Side-chain replacements in a nanobody against a Lentzea HIT protein

The target is a histidine triad (HIT) family protein from Lentzea, possibly one domain of it. The site consists mostly of loops, with some helix and strand residues.

Target sequence: MPTTQTCTFCSIAAGEVPAQVVHEWPDAIAIIPPNAVTAGGGHVLVLPRCHVATATEDPTVTGTVAVRAAQLANALGWEHLNMIDNVGADASQTVFHYHRHMVRRRAGDRIQLPWPQEN

Starting nanobody (VHH): ELQLVESGGGLVQAGGSLTVSCAASGFTSDIDYMGWSRQAPGKERELVAAISSDGDTNYADTVKGRFTISRDNAKNTLYLQMNSLKPEDTAMYYCAATRWRYGGGDLEPDAYWGQGTQVTVSG

Structure prediction before any mutation:
Amino acid sequence: MPTTQTCTFCSIAAGEVPAQVVHEWPDAIAIIPPNAVTAGGGHVLVLPRCHVATATEDPTVTGTVAVRAAQLANALGWEHLNMIDNVGADASQTVFHYHRHMVRRRAGDRIQLPWPQEN
Amino acid sequence: ELQLVESGGGLVQAGGSLTVSCAASGFTSDIDYMGWSRQAPGKERELVAAISSDGDTNYADTVKGRFTISRDNAKNTLYLQMNSLKPEDTAMYYCAATRWRYGGGDLEPDAYWGQGTQVTVSG
Repeated sequence: MPTTQTCTFCSIAAGEVPAQVVHEWPDAIAIIPPNAVTAGGGHVLVLPRCHVATATEDPTVTGTVAVRAAQLANALGWEHLNMIDNVGADASQTVFHYHRHMVRRRAGDRIQLPWPQEN
Repeated sequence: ELQLVESGGGLVQAGGSLTVSCAASGFTSDIDYMGWSRQAPGKERELVAAISSDGDTNYADTVKGRFTISRDNAKNTLYLQMNSLKPEDTAMYYCAATRWRYGGGDLEPDAYWGQGTQVTVSG
């Protein structure tokens, strides 16, 4: 018997609590977090409706999320973006319901990346 | 701690109207979204109306045109005006809120629930 645990992302994906939803699929949902890393929009979370803790727990689910994120980026016209999965606490994951960050980029936005910048 | 307390439920005839209220108290700063969810016997809980801190609203298709959500930020009170009620609207109605926090470089949404108020539509 699978163990069901309540989490806020599960509640959002099930349509039980309010969130700013930008798109829904049968298998995933895309939401905008308030006060995201980019002022004035440009940060979207894509997450599966089913509960998996991390991007590595069920690679098929991760593949689905990647497809939906790419489809959404095209629909939004985001030509430049980062797609980031944080896997594990040492990689800054604090909520263990897999969610993929889509972060729109523009020249000069100064969003820090996990690797040294050149120039 | 954020607390949500619903009131205003009751028995109403089909076609009638009812307003339910939700008073938020305690740690009310930084509530990003509020809404009303309902759960009928044997059914899963569903969000029927939501409102952002900026006043943007969203409704489930089953209640569009009949229900109106509003929020009085000065009183930390959420309202749901329900018109043209149908027997299918019979449910326990829960006030819900989400608050987003940034901890450790990731986003942390938290959900809060009230105890619910029963709405029963007869006829």

Numbering is sequential along each chain and follows no antibody scheme. Replaced residues always belong to the binder. All structures, and all judgments of whether binding rises, falls or holds, are computed rather than measured.

1. This variant has leucine in place of Ala50, which touches target Pro18, and histidine in place of Pro109, which rests on target Thr8 and Phe9. The modelled complex appears far less stable than the starting one, which remains the current lead. No reliable pose emerges, so contacts cannot explain the drop.

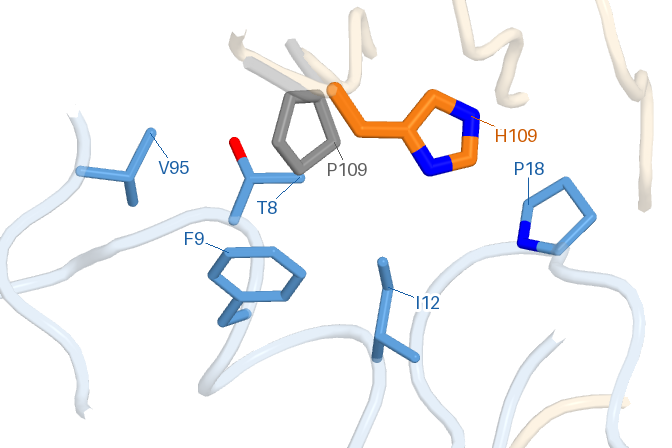
Histidine (orange) in place of Pro109 (gray), overlaid on the earlier pose, near target Thr8, Phe9 and Ile12 (blue). Throughout, dashed lines are the polar contacts of just the one model drawn; the text counts only contacts that most of the models share.

2. Phenylalanine goes in place of Tyr33, which lies along target Pro18 to Gln20, and valine in place of Leu107, which touches target Pro33 and Leu45. The variant is predicted to bind more strongly and becomes the current lead. Phe33 loses a hydrogen bond to target Gln20 but reaches Pro34; Val107 leaves target Pro33 and gains a backbone hydrogen bond to Thr94. Either exchange could be responsible.

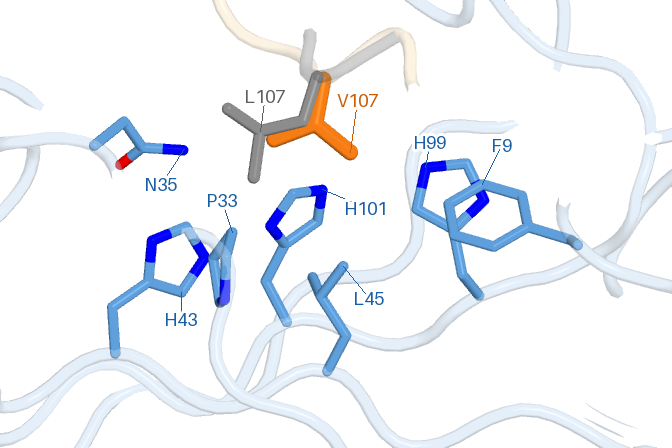
Valine in place of Leu107, near target Pro33 and Leu45.

3. Next come methionine in place of Phe33, which covers target Pro18 to Gln20 and Pro34, and tyrosine in place of Asp106, which hydrogen-bonds to target Asn86, His99 and His101. Per the model, binding moves downward. Met33 misses target Pro34 and Tyr106 lacks the aspartate's bonds; both losses may matter.

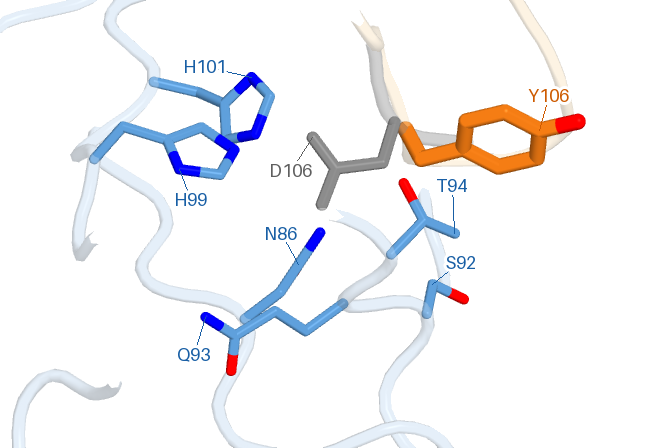
Tyrosine in place of Asp106, near target Asn86, His99 and His101.

4. In CDR3, phenylalanine stands in place of Glu108, which touches target Val95, and tyrosine in place of Ala111, which meets target Thr8 and Val17. Predicted affinity is roughly retained, and the lead stays. Phe108 rests on target Thr94, while Tyr111 hydrogen-bonds to the backbone of target Pro18. Binder Thr98 loses its contacts there, perhaps cancelling any gain.

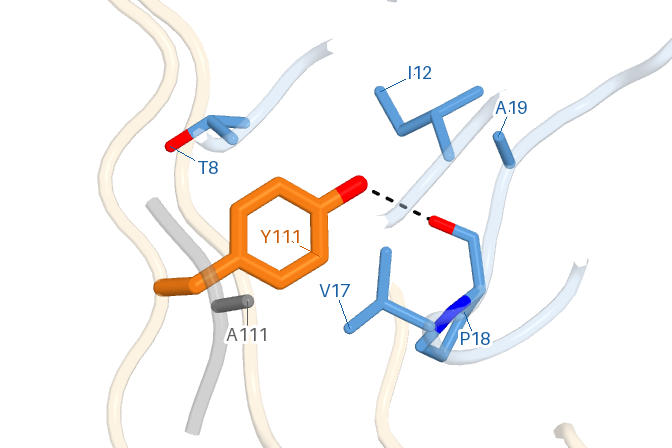
Tyrosine in place of Ala111, near target Thr8, Val17 and Pro18.

5. Consider leucine in place of Asp32, which touches target Pro34, with serine in place of Gly104, which grazes target Ser92. The modelled association seems to deteriorate. The Ser104 backbone bonds to target Ser92, but Leu32 finds no steady partner and Phe33 leaves target Ala19, suggesting a looser CDR1.

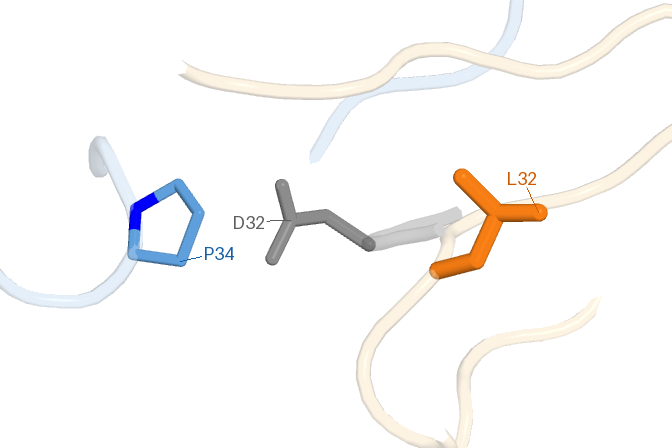
Leucine in place of Asp32, near target Pro34.

6. Histidine goes in place of Asp110, which skims target Thr8, and methionine in place of Ala111, beside target Thr8 and Val17. The pair is expected to make the binder far less potent. His110 reaches target Thr94 and Val95, but the pose shifts and Phe33 loses most of its packing, a plausible cause.

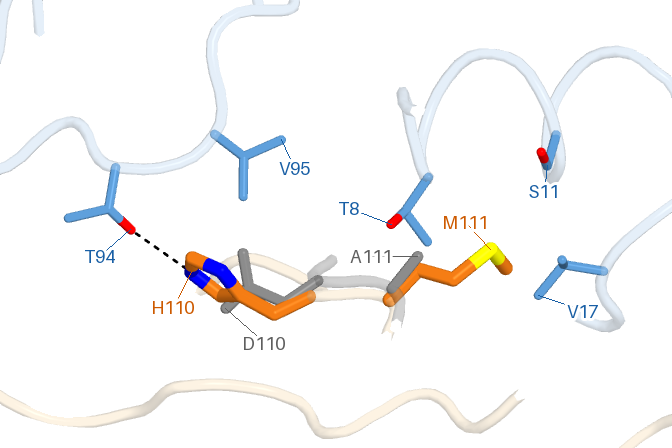
Histidine in place of Asp110 and methionine in place of Ala111, near target Thr8 and Thr94, with the old binder overlaid on the new pose.

7. This variant has isoleucine in place of Gly35, which brushes target Pro18, and lysine in place of Val107, which contacts target Leu45 and Thr94. The computed complex appears far less stable than the current lead's. Without a dependable pose, crowding or a poorly accommodated charge is only a guess.

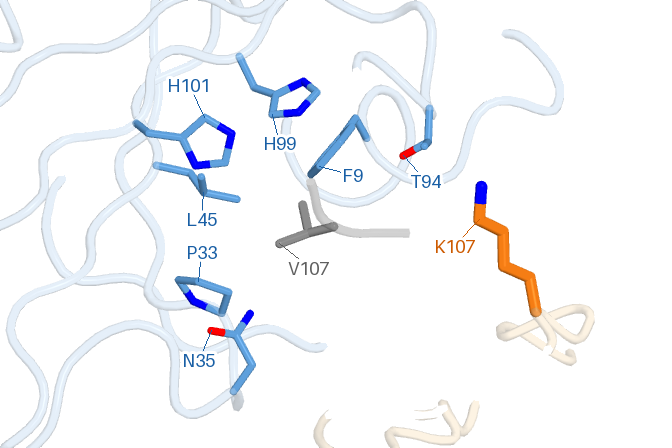
Lysine in place of Val107, overlaid on the earlier pose, near target Leu45 and Thr94.

8. Methionine stands in place of Gly104, at the edge of target Ser92, and leucine in place of Pro109, against target Thr8 and Phe9. The variant is predicted to bind less strongly. Met104 gains a backbone bond to target Ser92; Leu109 keeps the packing but loses the backbone bond to target Thr8. Proline's rigid ring may help position that backbone.

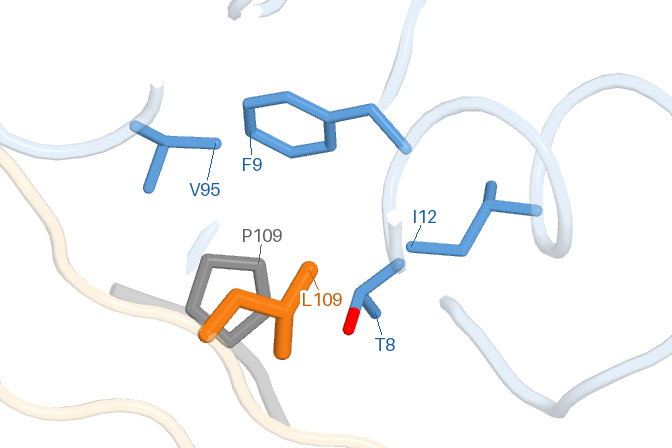
Leucine in place of Pro109, near target Thr8 and Phe9.

9. The sole replacement is valine in place of Gly103, a CDR3 residue with no lasting target contact. Computed binding moves upward, and this becomes the current lead. Val103 leans on target Thr94. Its branched side chain may add buried surface or restrain a flexible loop.

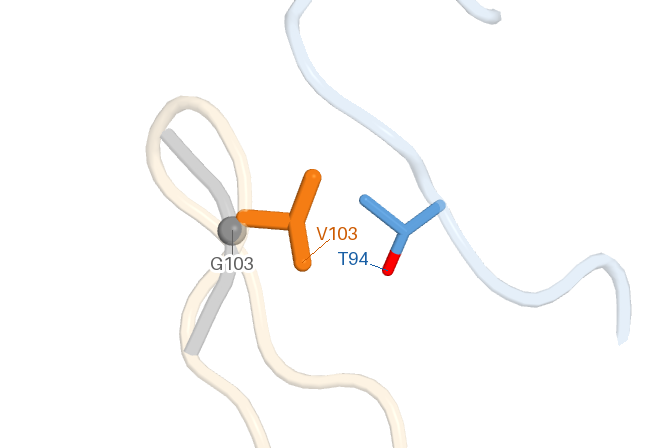
Valine in place of Gly103, near target Thr94.

10. Aspartate goes in place of Phe33, which spans target Pro18 to Gln20 and Pro34, and valine in place of Ala111, which contacts target Thr8 and Val17. Predicted affinity is diminished. Asp33 keeps only target Pro18 and Ala19, and Val111 loses the backbone bond to target Thr8. A short, charged side chain probably covers proline rings poorly, though either replacement could contribute.

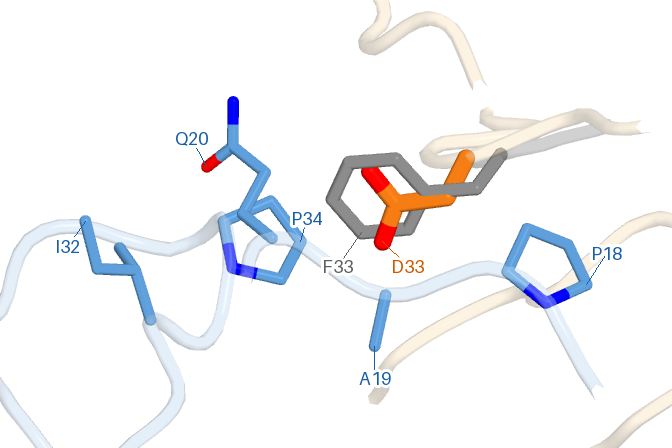
Aspartate in place of Phe33, near target Pro18, Gln20 and Pro34.

11. Here leucine alone goes in place of Asp106, the partner of target Asn86, His99 and His101. The modelled association seems to weaken. Leu106 settles against target Ile84, His101 and Pro114, while binder Gly104 and Gly105 lose backbone bonds to the target. Hydrophobic packing apparently cannot substitute for this polar network.

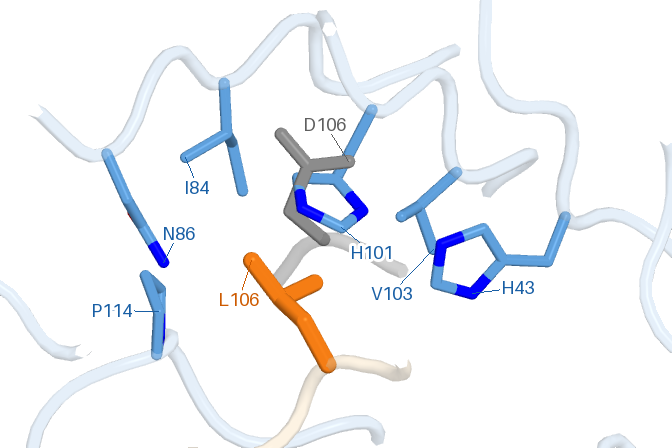
Leucine in place of Asp106, near target Ile84, His101 and Pro114, with the old binder overlaid on the new pose.

12. Isoleucine stands in place of Thr98, which touches target Val17 and Pro18 and hydrogen-bonds to the latter's backbone. The binder is expected to be about equally potent, and the lead is unchanged. Ile98 keeps the packing, and binder Ala50 gains contact with target Pro18. The hydroxyl therefore looks dispensable.

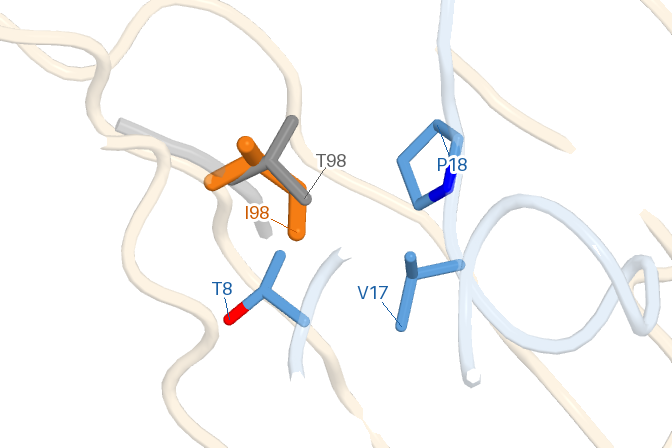
Isoleucine in place of Thr98, near target Val17 and Pro18.

13. Take glutamate in place of Phe33, which bridges target Pro18 and Pro34, with glycine in place of Asp106, bonded to target Asn86, His99 and His101. The modelled complex appears far less stable. Glu33 misses target Pro34, and Gly106 hardly meets the target. Losing the aspartate's bonds likely matters, though its share is not isolated.

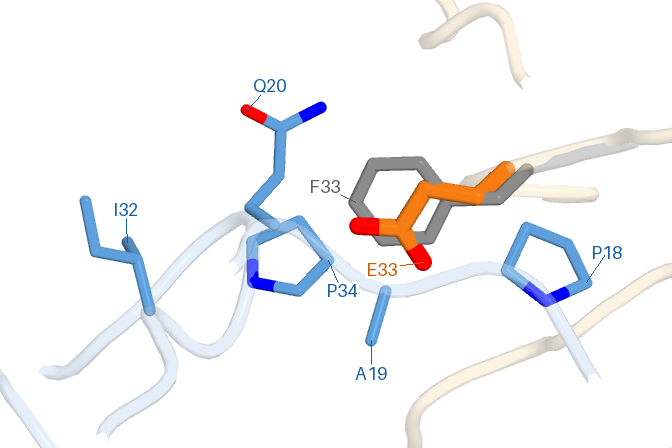
Glutamate in place of Phe33, near target Pro18, Gln20 and Pro34.

14. Glycine goes in place of Ala97, which has no steady target partner, and threonine in place of Asp106, beside target Asn86, His99 and His101. The variant is predicted to bind far less strongly. Gly97 stays out of contact, Thr106 bonds to target Thr94 instead, and binder Val103 to Gly105 lose contacts. Polarity alone may not suffice at 106, and Gly97 may also loosen the loop's base.

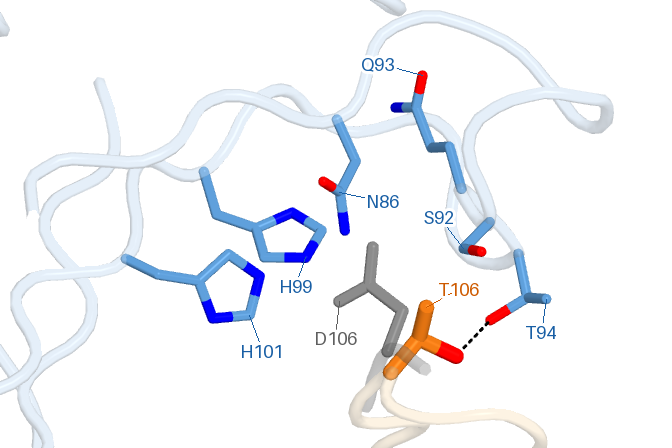
Threonine in place of Asp106, near target Ser92, Thr94 and His99.

15. This variant has tyrosine in place of Phe33, over target Pro18 to Gln20 and Pro34, and phenylalanine in place of Pro109, on target Thr8 and Phe9. Per the model, binding falls. Tyr33 hydrogen-bonds to target Gln20 and the Ile32 backbone. Phe109 reaches target Ile12 and Val17 but, like leucine there, loses the backbone bond to Thr8, which may outweigh the added contacts.

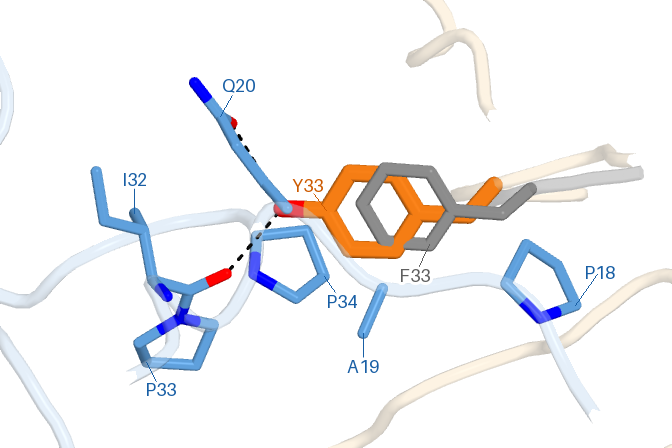
Tyrosine in place of Phe33, near target Gln20, Ile32 and Pro34.

16. Valine goes in place of Thr98, against target Val17 and Pro18, and phenylalanine in place of Tyr102, which touches target Val37 and bonds to the backbone of Pro34 and Asn35. Predicted affinity improves, making this the current lead. Val98 keeps the packing, Phe102 retains only target Val37, and Val103 leaves target Thr94. Contacts do not readily explain the gain; shedding hydroxyls may lower the cost of displacing water.

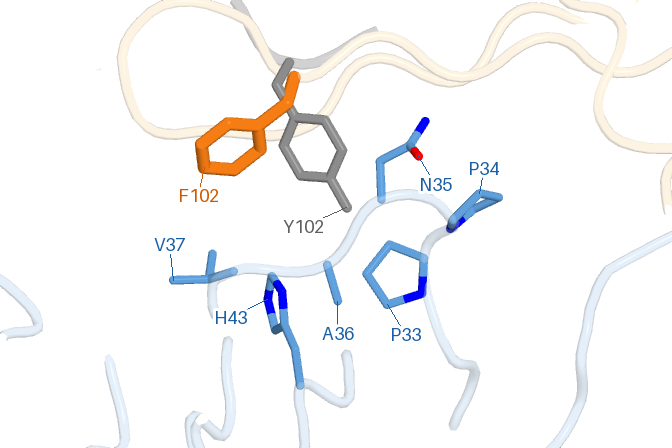
Phenylalanine in place of Tyr102, near target Pro34, Asn35 and Val37.

17. Isoleucine stands in place of Val107, which touches target Pro33 and bonds through its backbone to Thr94, and glycine in place of Asp110, which grazes target Thr8. The modelled association deteriorates sharply. Ile107 adds contact with target Leu45 and His101 but loses the Thr94 bond, while Gly110 remains peripheral. Extra bulk or extra flexibility could unseat the loop.

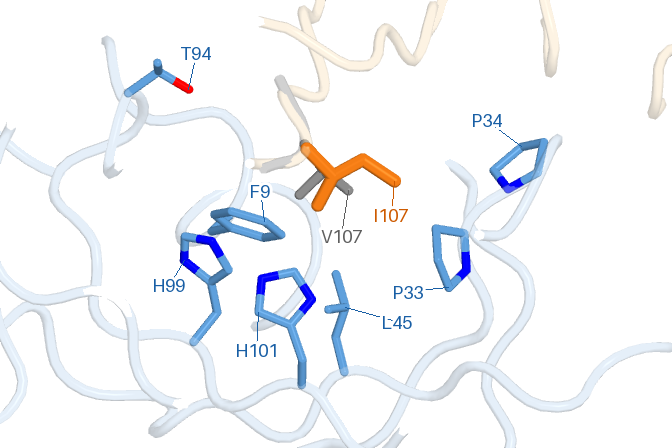
Isoleucine in place of Val107, near target Pro33, Leu45 and His101.

The best design overall is variant 16, which differs from the start by Phe33, Val98, Phe102, Val103 and Val107. It is predicted to bind far better than the start, and its interface is modelled with confidence.

Final sequence: ELQLVESGGGLVQAGGSLTVSCAASGFTSDIDFMGWSRQAPGKERELVAAISSDGDTNYADTVKGRFTISRDNAKNTLYLQMNSLKPEDTAMYYCAAVRWRFVGGDVEPDAYWGQGTQVTVSG

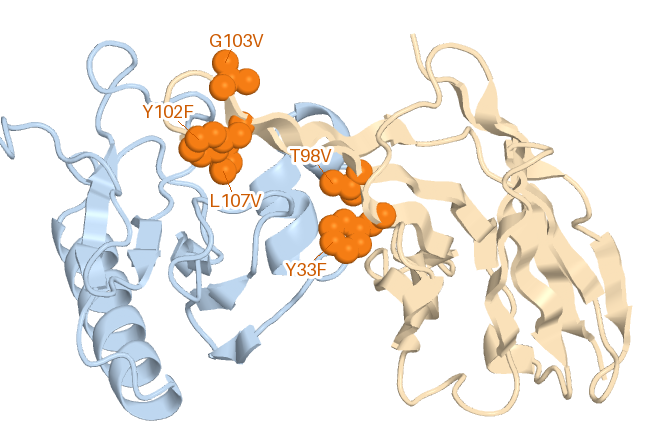
The final complex, with the target pale blue, the binder pale orange and side chains that differ from the start as orange spheres.

The predictions favor a polar anchor surrounded by well-fitted nonpolar side chains. The anchor is binder Asp106, facing target Asn86, His99 and His101; every variant lacking it fares worse, although only leucine is tested alone. Around it, the favored set is Phe33 across target Pro18 and Pro34, Val98 on target Val17 and Pro18, Phe102 on target Val37, and valines at 103 and 107. Of these, only Val103 shows its benefit in isolation.

Binder Pro109 and Ala111 hold backbone bonds to target Thr8. Binder Trp100 lies on the hydrophobic patch around target Phe9 and Leu45, and framework Ser37, Leu47 and Trp113 meet the target loop from Gly15 to Pro18, though these four are never varied. With the caution that paired replacements share the blame, the predictions disfavor negative charge at binder position 33, larger side chains at 107, loss of Pro109, and added bulk that costs backbone hydrogen bonds.